Engineer: The target is a tail assembly chaperone from Streptomycetaceae: MSEHVQPLEAEDFDAWVSETNANIRPASIKIGGTVHVMPVGVPIAFTLQTRRLADREDVGALRTILVPIFGEQALDAWESTSPFGTEALPVLLRWCGANMAKPGSMSIAEAAASVEEDDAGKAPKNRAEKRAAAKKTKSSGKRS

The starting minibinder is: MINIKKILLALLSMNAKGFAQLKKAIRNLSGVSEEEKKELIDYAEKFFSEIVKYFMKKIKKYES

In silico complex, binder last:
Amino acid sequence: MSEHVQPLEAEDFDAWVSETNANIRPASIKIGGTVHVMPVGVPIAFTLQTRRLADREDVGALRTILVPIFGEQALDAWESTSPFGTEALPVLLRWCGANMAKPGSMSIAEAAASVEEDDAGKAPKNRAEKRAAAKKTKSSGKRS
Amino acid sequence: MINIKKILLALLSMNAKGFAQLKKAIRNLSGVSEEEKKELIDYAEKFFSEIVKYFMKKIKKYES
Repeated sequence: MSEHVQPLEAEDFDAWVSETNANIRPASIKIGGTVHVMPVGVPIAFTLQTRRLADREDVGALRTILVPIFGEQALDAWESTSPFGTEALPVLLRWCGANMAKPGSMSIAEAAASVEEDDAGKAPKNRAEKRAAAKKTKSSGKRS
Repeated sequence: MINIKKILLALLSMNAKGFAQLKKAIRNLSGVSEEEKKELIDYAEKFFSEIVKYFMKKIKKYES
């Protein structure tokens, strides 16, 4: 005779998630001939792994941070086949962040432009274009 | 050359979105006092700020 407390009947969390997400169409992207469906929302595991590994600089840390988004199978395949180089990775990551937060909010072309703006913003910091924009926004508060 | 700065900036952007979602979830909790919510949000912001600290140090290393 068992004297242990019997647990309550399990509630079906998977069914709840499926019903809750029924009206959300997750974003997807084709990489190396395979379609990858993005999580809806930025996974908590991603933010936790990023914090845990924030002081690391090795490729293994990067892989571990990305597992919650892509899964081990996709990362293993990409490590062996290299379907894109490091020049494309920032574009992919920008696209992923936007589309996990709000599916459909950013195209690949827009993600690429976002990455290029970051590079140009660094480069033209002291250019006439940047200086002119800073004067417009700061003319009432600062003199230079 | 390697675009490590661009990768790190993209990762920061992704984490900012994740922490924004976490803080929104905390604000929407029922049965939790506003003081407890503030403590949880402050804690989450501390964790995110440490990510920013380490990543900005790395980014500065590659901007040179």

Analyst: Every structure and outcome here is computed, and none is measured.

Engineer: Would mutating the binder's glutamine 21 to methionine and lysine 61 to threonine strengthen its grip?

Analyst: No, the predicted grip is far weaker, with no reliable pose. Methionine cannot replicate Gln21's hydrogen bond to the target's Val42 backbone, nor threonine Lys61's salt bridge to target Glu57.

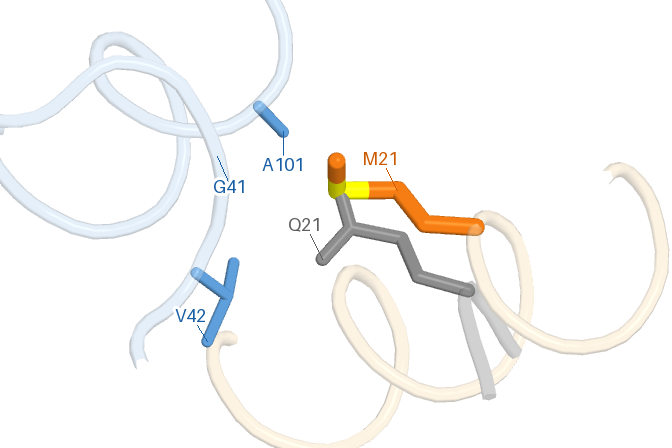
Glutamine 21 to methionine near target Val42, with the old side chain gray, the new orange and target residues blue. The close-ups each come from a single predicted structure, whose polar contacts are dashed; a bond that most other predictions lack is treated as absent in the text.

Engineer: Do glutamine 21 to arginine and lysine 58 to valine impair binding?

Analyst: Yes, predicted binding suffers badly, again without a dependable pose. Besides losing Gln21, the binder gives up Lys58, which hydrogen-bonds to the backbone of target Ala54 and Arg56. Valine's side chain cannot do that.

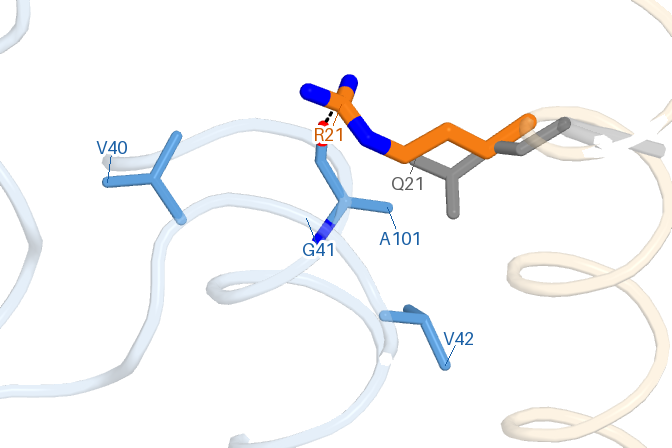
Glutamine 21 to arginine near target Gly41 and Val42.

Engineer: Do serine 13 to asparagine and tyrosine 62 to phenylalanine destabilize the association?

Analyst: No, computed stability is about the same, so the working design stays. Asparagine rests against target Arg94 as serine did, and the binder's Tyr62 only grazed target Glu57.

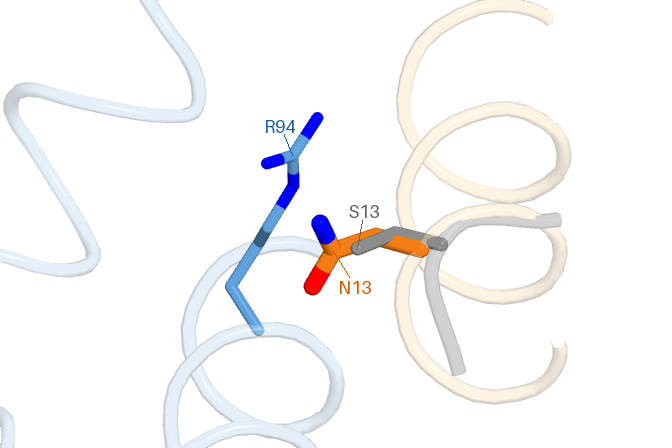
Serine 13 to asparagine beside target Arg94.

Engineer: Would leucine 9 to lysine and phenylalanine 55 to leucine tighten the grip?

Analyst: No, the modelled grip weakens. The binder's Leu9 lay against target Asp118, and Phe55 against target Thr50 and Ala54. Both replacements make only glancing contact.

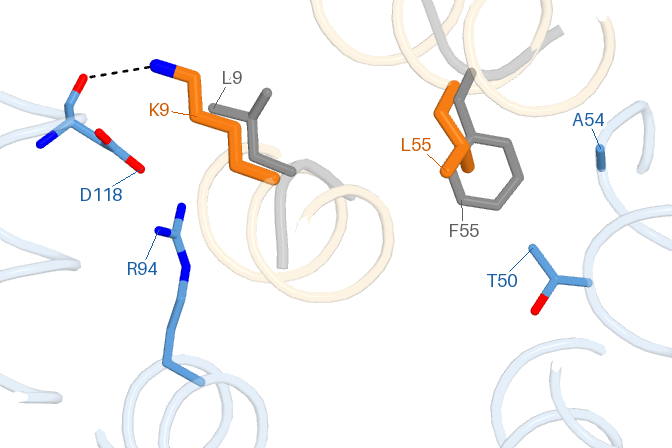
Leucine 9 to lysine and phenylalanine 55 to leucine, with target Thr50, Ala54 and Asp118.

Engineer: Is binding impaired by isoleucine 2 to leucine, lysine 5 to glutamine and glutamine 21 to lysine?

Analyst: Yes, severely in the prediction, which settles on no pose. The binder's Ile2 and Lys5 hardly reached the target, so suspicion falls on losing Gln21.

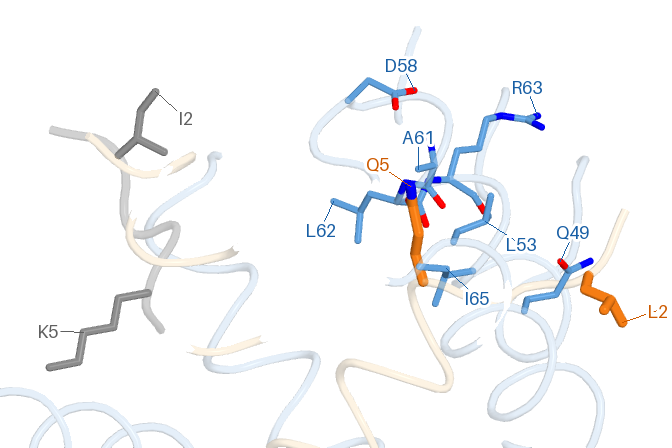
Lysine 5 to glutamine and isoleucine 2 to leucine, overlaid on the earlier pose, with target Leu53 and Leu62.

Engineer: Do leucine 11 to methionine, glutamine 21 to alanine and lysine 58 to aspartate make the complex less stable?

Analyst: Yes, it is predicted to be far less stable, with no trustworthy pose. The binder's Leu11 nestled against target Phe46 and Leu93, while Gln21 and Lys58 bonded to target backbone. Any of these mutations could be responsible.

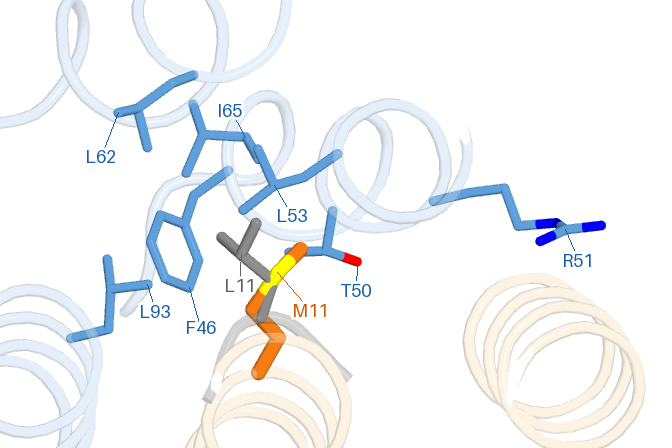
Leucine 11 to methionine near target Phe46 and Leu93.

Engineer: Would phenylalanine 55 to tyrosine and lysine 61 to arginine strengthen binding?

Analyst: Yes, predicted binding strengthens, and this mutant becomes the working design. Tyrosine keeps the ring against target Thr50 and Ala54, and arginine keeps the salt bridge to target Glu57. With those contacts unchanged, the gain's source is unclear.

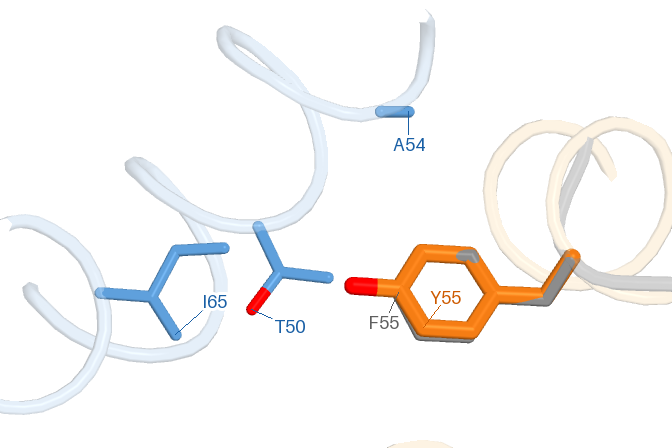
Phenylalanine 55 to tyrosine near target Thr50 and Ala54, with the old binder overlaid on the new pose.

Engineer: Do alanine 16 to arginine, tyrosine 62 to tryptophan and glutamate 63 to lysine impair binding?

Analyst: Yes, modelled binding is impaired. Arginine loses alanine's contact with target Glu129, and tryptophan loses the hydrogen bond that Tyr62 now makes to target Glu57. Binder position 63 has no lasting contact either way.

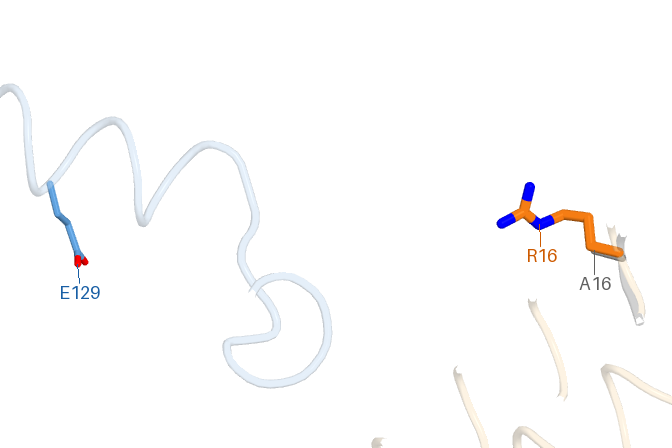
Alanine 16 to arginine near target Glu129.

Engineer: Do isoleucine 4 to methionine, phenylalanine 47 to leucine and tyrosine 62 to histidine destabilize the association?

Analyst: No, the computed association becomes more stable, making this the working design. Leucine keeps phenylalanine's contact with target Arg51, though not target Leu48, and the binder's Glu50 gains a salt bridge to that arginine. Perhaps the smaller side chain makes room, but no mutation is isolated. Binder Met4 and His62 make no steady contact, so Tyr62's hydrogen bond seems dispensable.

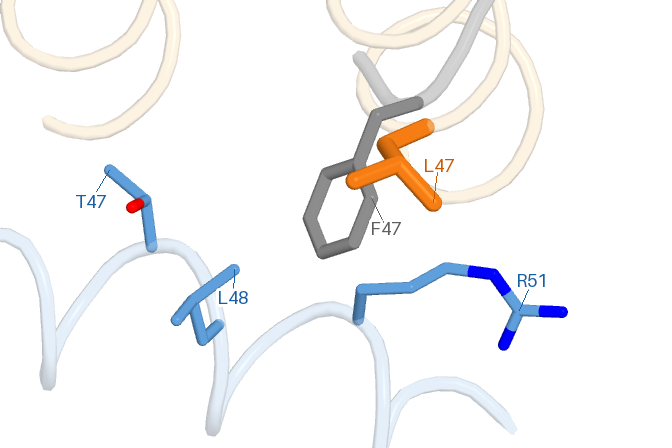
Phenylalanine 47 to leucine beside target Leu48 and Arg51.

Engineer: Would asparagine 3 to leucine, leucine 8 to phenylalanine and alanine 10 to leucine improve the grip?

Analyst: No, the predicted grip is much weaker. The binder's Ala10 sat against target Leu93 and Arg94. Both new leucines reach target Pro90, while Phe8 finds no steady partner. The pose shifts and binder Lys6 loses its salt bridge to target Glu116, suggesting crowding.

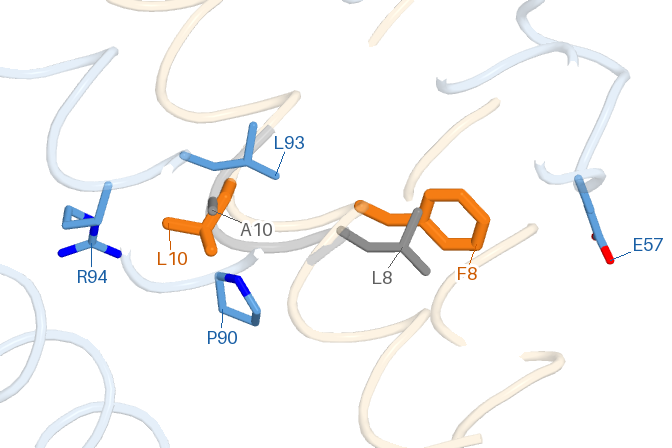
Alanine 10 to leucine and leucine 8 to phenylalanine, with target Glu57, Pro90 and Leu93.

Engineer: Do lysine 6 to isoleucine, leucine 22 to methionine and lysine 53 to tryptophan hurt binding?

Analyst: Yes, predicted binding falls sharply, leaving no credible pose. Binder positions 22 and 53 had little or no contact, but Lys6 lay along target Pro90, Val115 and Asp119 and paired with Glu116. Isoleucine lacks its reach and charge.

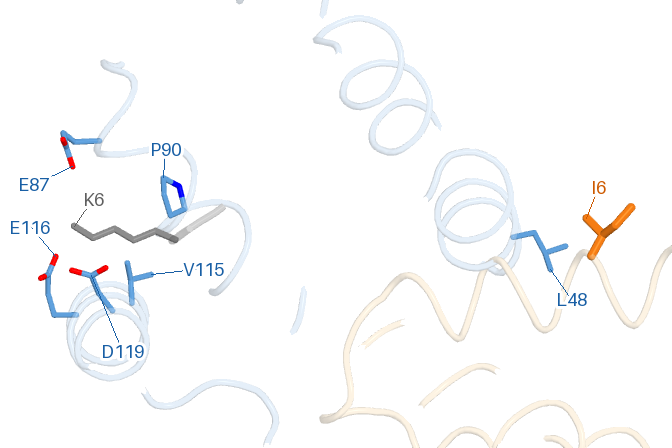
Lysine 6 to isoleucine, overlaid on the earlier pose, near target Pro90 and Glu116.

Engineer: Do leucine 9 to lysine and glycine 18 to alanine make the association less stable?

Analyst: Yes, far less stable in the model. Lysine trades packing on target Asp118 for a bond to its backbone, and alanine presses on target Val42, which glycine only brushed. The binder's Ser13 loses its hydrogen bond to target Arg94, and Met14 loses target Met100.

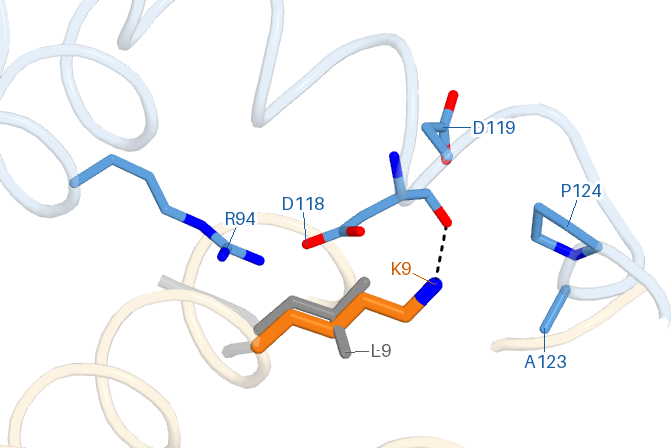
Leucine 9 to lysine near target Arg94 and Asp118.

Engineer: Would asparagine 3 to leucine with glycine 18 to alanine strengthen the grip?

Analyst: No, the computed grip weakens greatly, although leucine adds packing on target Thr86, Glu87 and Pro90. Again alanine meets target Val42 and the binder's Met14 loses target Met100, so even a methyl may prop the helix away.

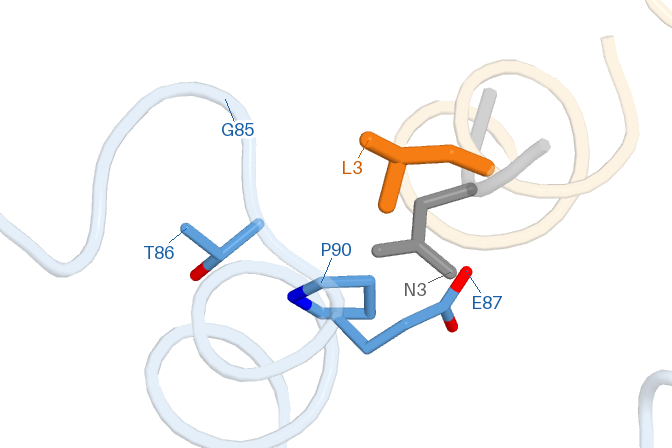
Asparagine 3 to leucine near target Thr86, Glu87 and Pro90.

Engineer: Do asparagine 3 to histidine and lysine 6 to methionine impair binding?

Analyst: Yes, heavily by prediction, and the pose is uncertain. The binder's Asn3 only skimmed target Glu87. Methionine is long like lysine but uncharged, which suggests the salt bridge to target Glu116 matters.

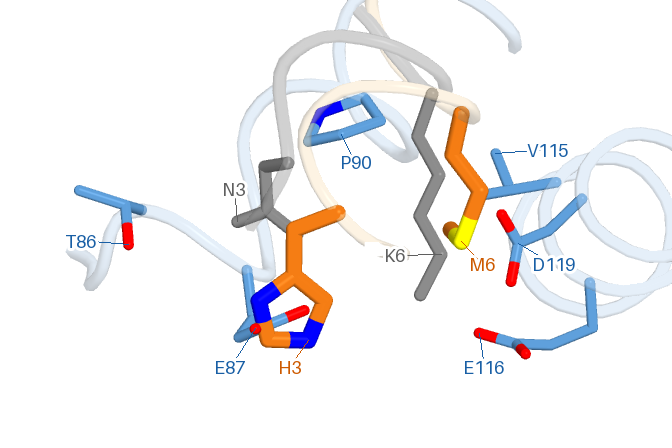
Lysine 6 to methionine and asparagine 3 to histidine, overlaid on the earlier pose, near target Glu87 and Glu116.

Engineer: Do methionine 14 to isoleucine and tyrosine 54 to leucine destabilize the complex?

Analyst: Yes, predicted stability drops, and the pose moves. Shorter, branched isoleucine keeps target Phe46, Leu93 and Gly97 but misses Ile69 and Met100. Leucine exchanges tyrosine's contact with target Asp55 for Arg51.

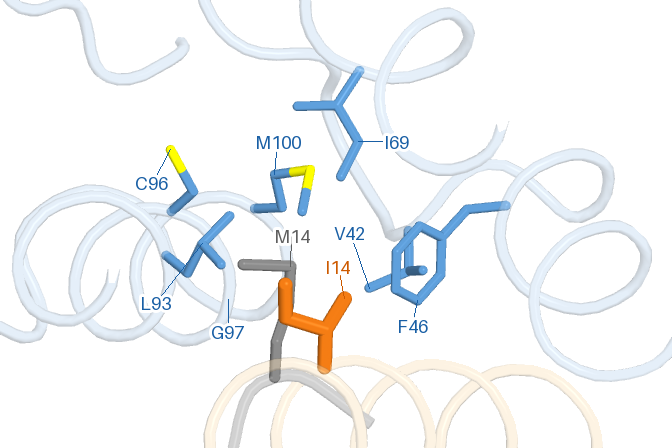
Methionine 14 to isoleucine among target Phe46, Ile69, Leu93 and Met100.

Engineer: Would alanine 10 to leucine, glycine 18 to alanine and leucine 47 to tyrosine strengthen binding?

Analyst: No, modelled binding is far weaker, with no convincing pose. All three add bulk, facing target Leu93, Val42 and Arg51 respectively, so crowding is plausible.

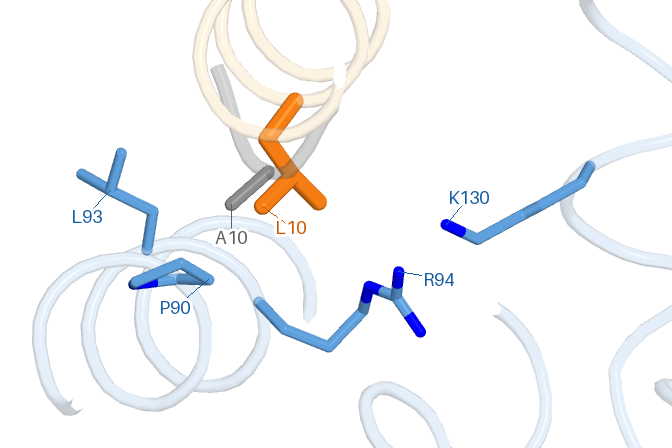
Alanine 10 to leucine near target Leu93 and Arg94.

Engineer: Do leucine 8 to phenylalanine and tyrosine 54 to leucine impair binding?

Analyst: Yes, predicted binding declines. Phenylalanine gains contact with target Glu57, but leucine again loses target Asp55. Despite new polar bonds elsewhere, the binder's Leu11 and Met14 lose hydrophobic contacts, which may matter more.

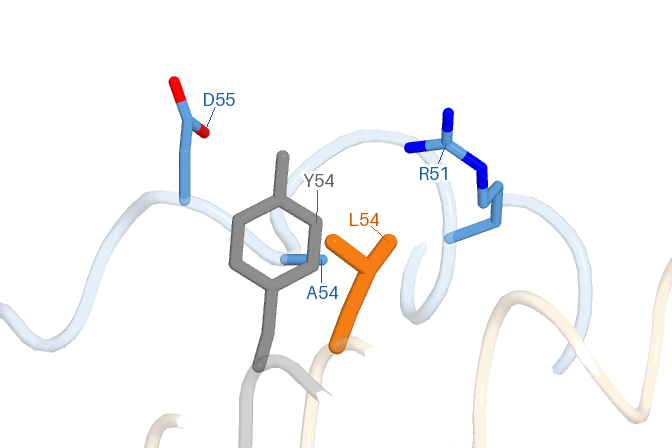
Tyrosine 54 to leucine near target Arg51, Ala54 and Asp55.

Engineer: Do asparagine 3 to arginine and leucine 12 to glutamate make the association less stable?

Analyst: Yes, computed stability falls steeply. Arginine gains a hydrogen bond to target Thr86, but glutamate abandons leucine's nonpolar contact with target Pro124. The binder's second helix also loses packing on target Arg51 and Asp55.

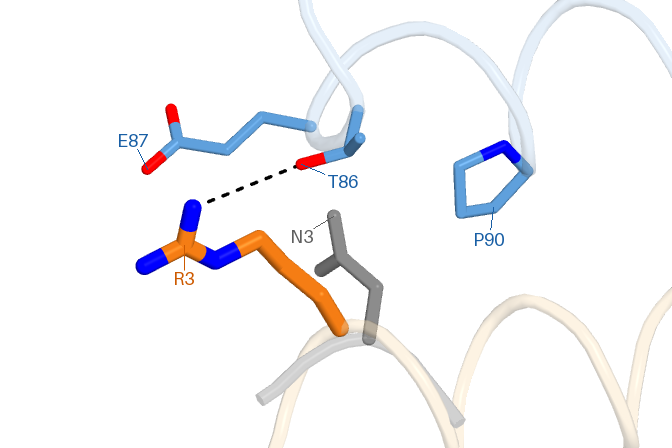
Asparagine 3 to arginine near target Thr86 and Glu87.

Engineer: Would alanine 10 to phenylalanine and lysine 53 to glutamate strengthen the grip?

Analyst: No, the predicted grip is much weaker. Binder position 53 makes no steady contact, so the ring is the likelier cause. It trades target Arg94 for Gly97, the pose shifts, and binder Lys6 loses its salt bridge.

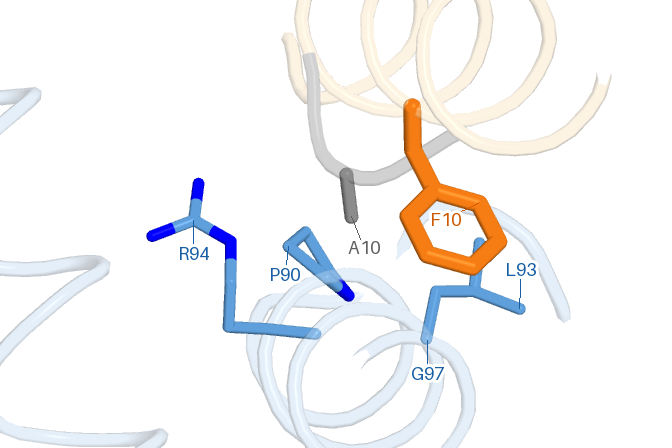
Alanine 10 to phenylalanine near target Leu93, Arg94 and Gly97.

Engineer: Which design is best overall?

Analyst: The working design carrying Met4, Leu47, Tyr55, Arg61 and His62. It is predicted to bind far better than the start, with a confidently modelled interface: MINMKKILLALLSMNAKGFAQLKKAIRNLSGVSEEEKKELIDYAEKLFSEIVKYYMKKIKRHES

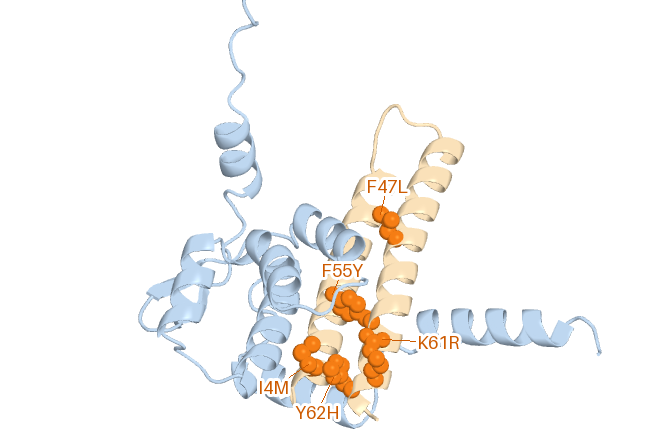
The final complex, with the target pale blue, the binder pale orange and mutated side chains as orange spheres.

Engineer: What does this target want from a binder?

Analyst: On the binder's first helix, the predictions favor hydrophobic Leu11 and long, unbranched Met14 against the target's Phe46 and Leu93, with little bulk at Ala10 and Gly18. They favor positive Lys6 for target Glu116 and Gln21's amide for the target's Val42 backbone.

On the second helix, they favor Leu47 and acidic Glu50 beside target Arg51, aromatic rings at 54 and 55, and positive side chains at 58 and 61 near target Glu57.

They disfavor enlarging binder positions 10 and 18, removing Lys6's charge, or replacing Gln21 or Asn3, even where new contacts appear. Because every mutant combines mutations, each single-position preference remains an inference.